The target, a histidine phosphatase family protein from an unclassified Paenibacillus: MAKIGLIRHGITEWNIAGRAQGLSDIPLNGEGREQALRLAGRLSKEPWDLMISSHLCRARETAEIIAAASGIEEHLIDERICEMDCGQLEGLNEAEWLGRWGPDWRSLELGMEKAEDVSRRGKLVLEELYTRYGDKKILVVSHGALIGLTLQHLLPQVHHYLHKECFANPAHQNQ

The starting design, a 65-residue minibinder: MNLEFSENPDPNLIEFELRPPVSEEERREYRRRDLRIFARFVRANGGRAELSEDSLKSDPTGDLI

The site combined an exposed strand with a hydrophobic surface. The binder's second strand paired with the target's backbone from A2 to R8, while its helix lay across the target's G144, I147, G148 and L151. All structures and outcomes here were computed by a model, and none was measured. Each variant was compared with the parent, the best design up to that point.

The first variant, F16Q with S52Y, was far less likely to bind, by the model. Binder F16 had reached from the paired strand to the target's I4, L6 and L126, whereas loop residue S52 had only grazed the target. The variant could not be placed reliably, plausibly because polar glutamine suits that greasy patch poorly.

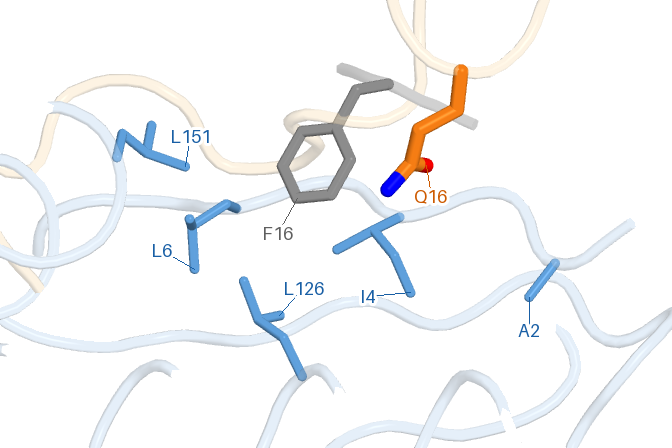
F16Q near target I4, L6 and L126, with the variant laid onto the parent's pose, the old side chain gray, the new one orange and target residues blue. Here and below, any dashes link polar atoms that lie close in one sampled model; the text counts only contacts that most of the models share.

A44V with E50L scored below the parent. Both sites had been marginal. V44, in the helix, found no lasting partner, and L50, in the third strand, met target C86. The binder shifted and its F38 and V42 lost target F167, which may have outweighed new contacts elsewhere.

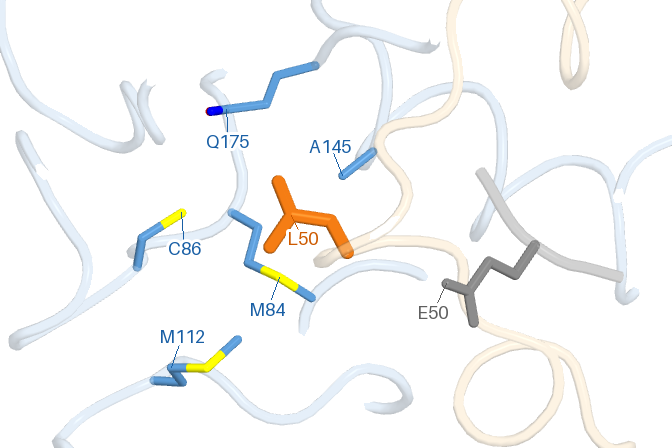
E50L near target M84, C86 and M112, with the old binder laid onto the new pose.

Predicted affinity rose with R31Y and F41W, both in the helix. R31 had hardly reached target Q157, but tyrosine rested against V158. At 41, tryptophan kept target I147 and traded R8 and G144 for G148, where the lack of a side chain leaves room for a broad ring. Either substitution could explain the gain, and this variant became the parent.

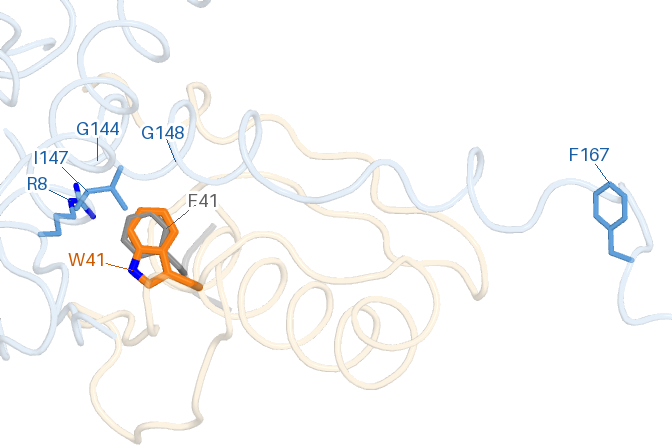
F41W among target R8, G144, I147 and G148.

L13F with E15H, in the paired strand, made a poorer predicted binder. Phenylalanine kept leucine's contacts with target G5, I7 and L39 and added L43 and W48, while histidine removed a negative charge near target E46. Both look helpful, so the contacts do not explain the decline.

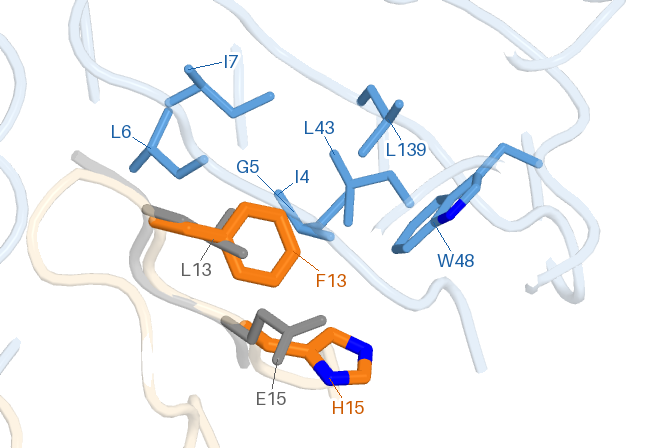
L13F and E15H beside target G5, I7, L43 and W48.

With M1I and F38L, predicted affinity fell steeply. At the binder's N-terminus, isoleucine kept methionine's partners, target L126, E127 and Y130. In the helix, L38 held target L151 and L155 but lost G148 and Q152, and the pose shifted. Leucine was probably too small to replace the ring.

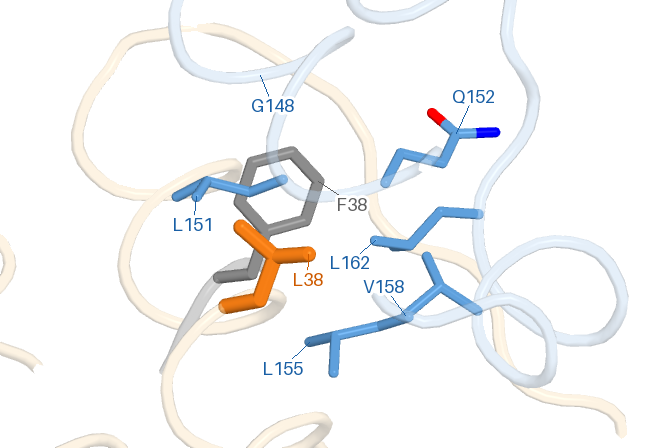
F38L facing target G148, L151, Q152 and L155.

The model rated L3F with R27F less likely to bind. In the first strand, F3 extended leucine's contact with target L154 to L126, L151 and L155, and helix position 27, previously free, met P156. Binder L13 lost target I7, however, so the added bulk may have disturbed the neighboring strand.

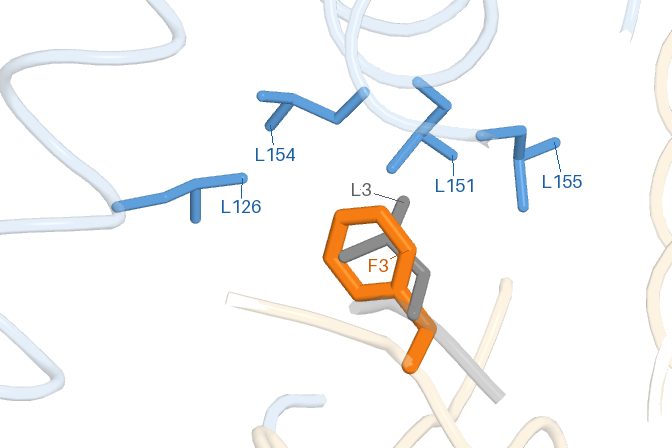
L3F among target L126, L151, L154 and L155.

F16I with L64K also scored below the parent. Isoleucine preserved the backbone hydrogen bond to target I4 and the contacts with I4 and L6, but fell short of L126 and L151. Position 64, in the tail, had no steady partner either way, which suggests that the shorter reach at 16 was the cost.

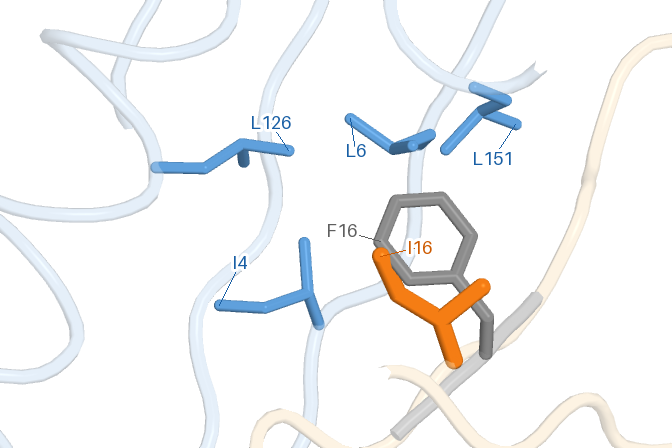
F16I with target I4, L6, L126 and L151.

E24H with D54N left predicted affinity about level. Neither the helix position nor the loop position engaged the target steadily, before or after. A salt bridge between binder D10 and target R42 disappeared without evident penalty.

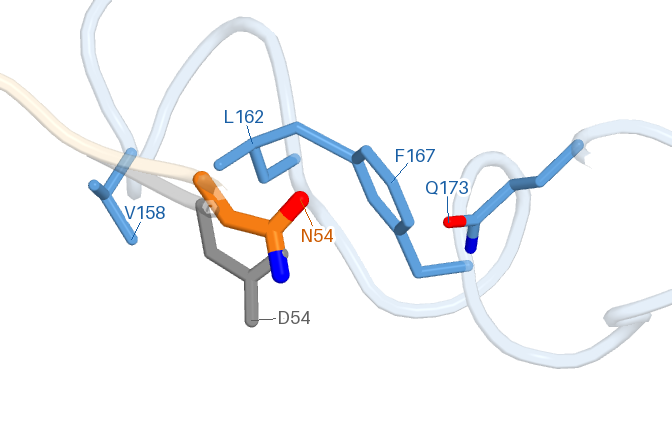
D54N with target V158, L162, F167 and Q173.

P9I with W41Y was a much poorer predicted binder. Isoleucine still touched target R42, while tyrosine kept I147 but lost G148. A hydroxyl may sit badly on this nonpolar surface, or the loop may have needed proline's rigidity.

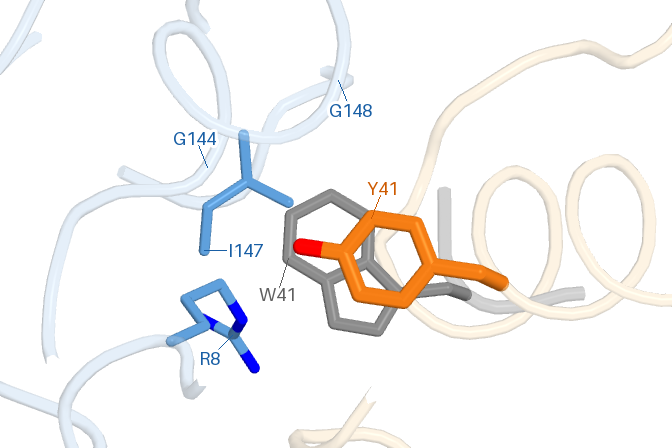
W41Y beside target R8, G144, I147 and G148.

W41F with N45I scored about the same as the parent, which was retained. F41 kept target I147 and exchanged G148 for R8. A helical turn away, I45 gave up asparagine's hydrogen bond to R8 but lay against R8 and G144. Tryptophan seemed dispensable, at least in this pairing.

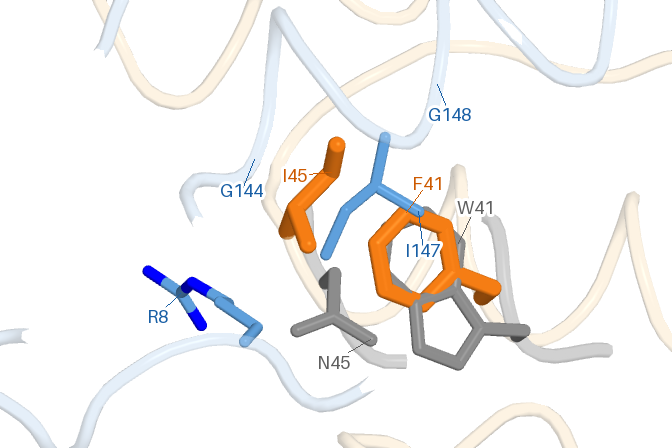
W41F and N45I near target R8, G144, I147 and G148.

Predicted affinity dropped sharply with L3Y and P9L. Tyrosine touched only target L154, as leucine had, while L9 drew away from R42 and binder L35 lost target V158. Both replacements of P9 had now accompanied large losses, hinting that proline shapes the loop leading into the paired strand.

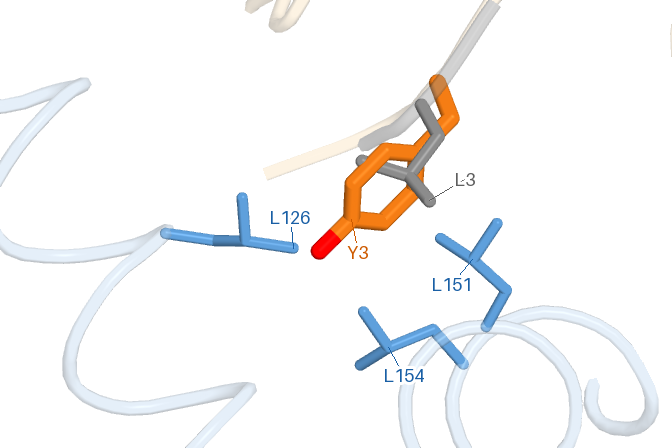
L3Y near target L126, L151 and L154.

I14L with F16Q was far less likely to bind, by the model. Binder I14 had hydrogen-bonded to the backbone of target L6 and touched L151, close to the patch F16 filled. No dependable pose emerged, and the repeat of that result with F16Q pointed toward the glutamine.

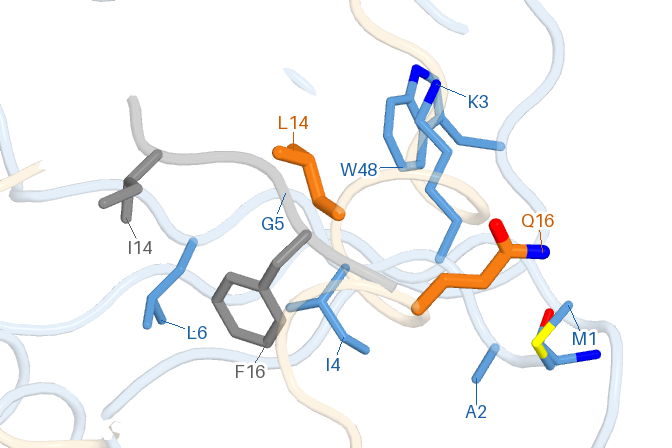
F16Q and I14L along target M1 to L6, with the variant laid onto the parent's pose.

F5W with S58Q scored far below the parent. F5, in the first strand, had rested on target L151 and L155, while S58, in the fourth, had no steady partner. The model found no convincing arrangement, perhaps because tryptophan was too bulky between those leucines.

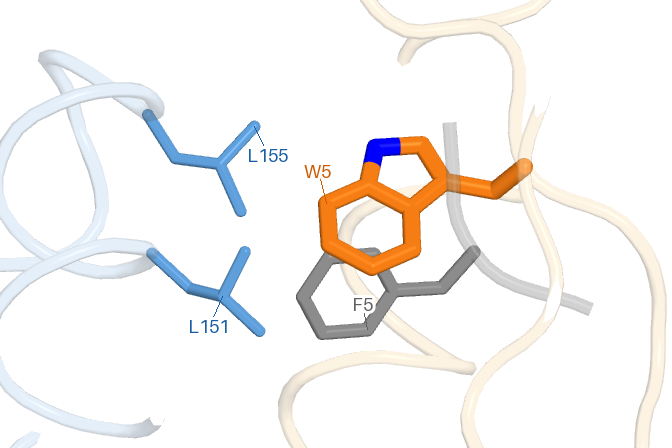
F5W beside target L151 and L155.

F16H with E17W likewise gave a much poorer predicted binder. E17 had only brushed target M1, A2 and K3, and the variant's placement was too uncertain to read contacts. Histidine is aromatic but polar, so a ring alone may not satisfy the patch under position 16.

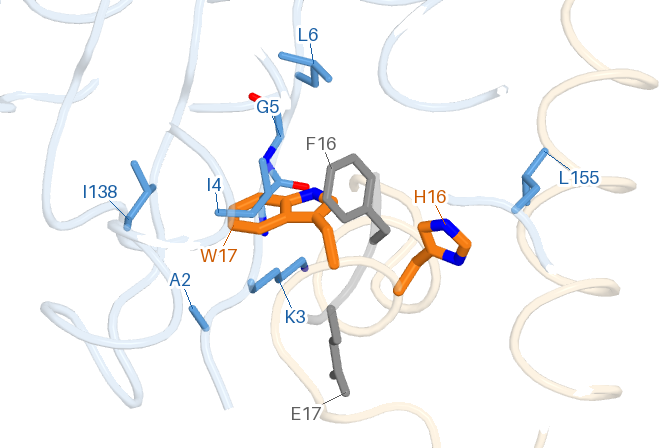
F16H and E17W near target A2, K3, I4 and L6, with the variant laid onto the parent's pose.

For P20I with W41T, predicted affinity fell a long way. Loop residue P20 had touched target M1, and W41 had covered I147 and G148. No trustworthy pose remained. Small, polar threonine would probably leave that surface uncovered, though losing the proline may also have mattered.

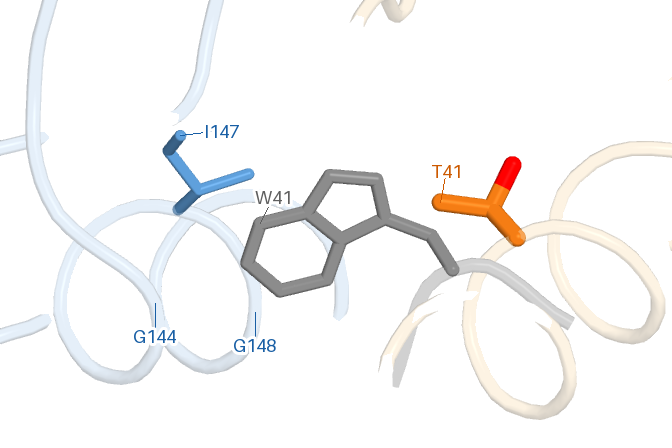
W41T near target G144, I147 and G148.

S58V with D63G was more likely to bind, by the model, and became the parent. Neither position had held the target before. Now V58 lay against target Q152 and V158 and formed backbone hydrogen bonds with H159, H160 and Y161, while the backbone of G63 bonded to R106. The pose shifted, bringing binder L64 onto target W97 and binder I65 onto M84 and A115. Valine favors strands and glycine permits tight turns, so together they may have let this end of the binder settle.

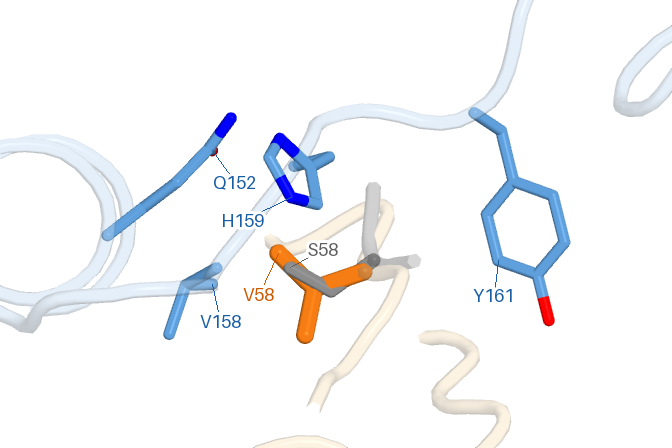
S58V with target Q152, V158, H159 and Y161.

N2D with W41F scored above that parent and was kept. Position 2 stayed clear of the target, and F41 again held I147 while exchanging G148 for R8. Binder F5 and I14 lost target L151, but binder P60, T61 and I65 gained target H160, A145 and L149, respectively. The smaller ring may have suited the newly seated tail, although a charge effect from D2 cannot be excluded.

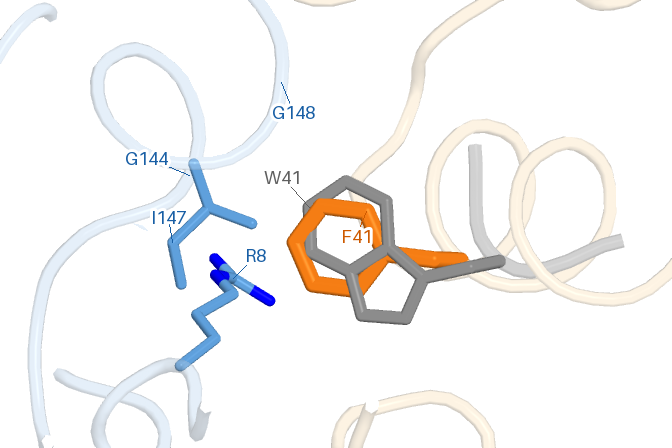
W41F among target R8, G144, I147 and G148.

That variant was the best overall, a far better predicted binder than the start, with a confidently modelled interface. It carried N2D, R31Y, S58V and D63G, and position 41 was phenylalanine once more.

The final sequence: MDLEFSENPDPNLIEFELRPPVSEEERREYYRRDLRIFARFVRANGGRAELSEDSLKVDPTGGLI

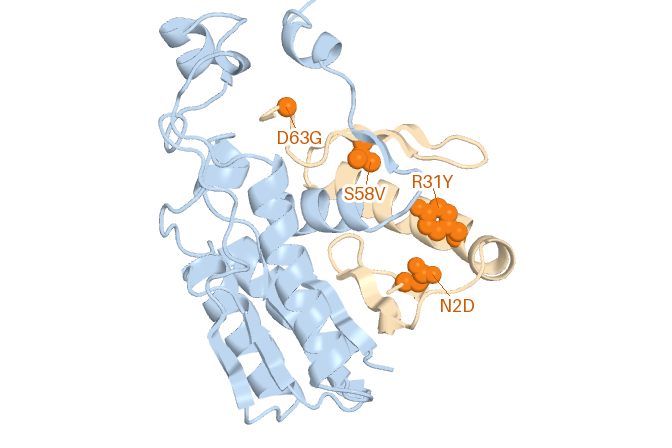
The final complex, with the target pale blue, the binder pale orange and side chains that differ from the start as orange spheres.

For this target, the predictions favor backbone pairing on two fronts: binder residues 12 to 18 along target A2 to R8, and binder residues 56 and 58 along target Q157 to Y161. They favor phenylalanine at binder position 16 against target I4, L6 and L126, phenylalanine at 38 over G148 to L155, and phenylalanine or tryptophan at 41 against I147. The best design also had tyrosine at 31 beside target P156, valine at 58, and glycine at 63 ahead of a hydrophobic tail reaching target M84, W97 and L149.

The predictions argue against polar or smaller residues at binder position 16, leucine at 38, tyrosine or threonine at 41, bulkier side chains at 3, 5 and 13, and replacing P9. Every substitution came paired with another, so these preferences remain inferences, best supported at positions 16 and 41.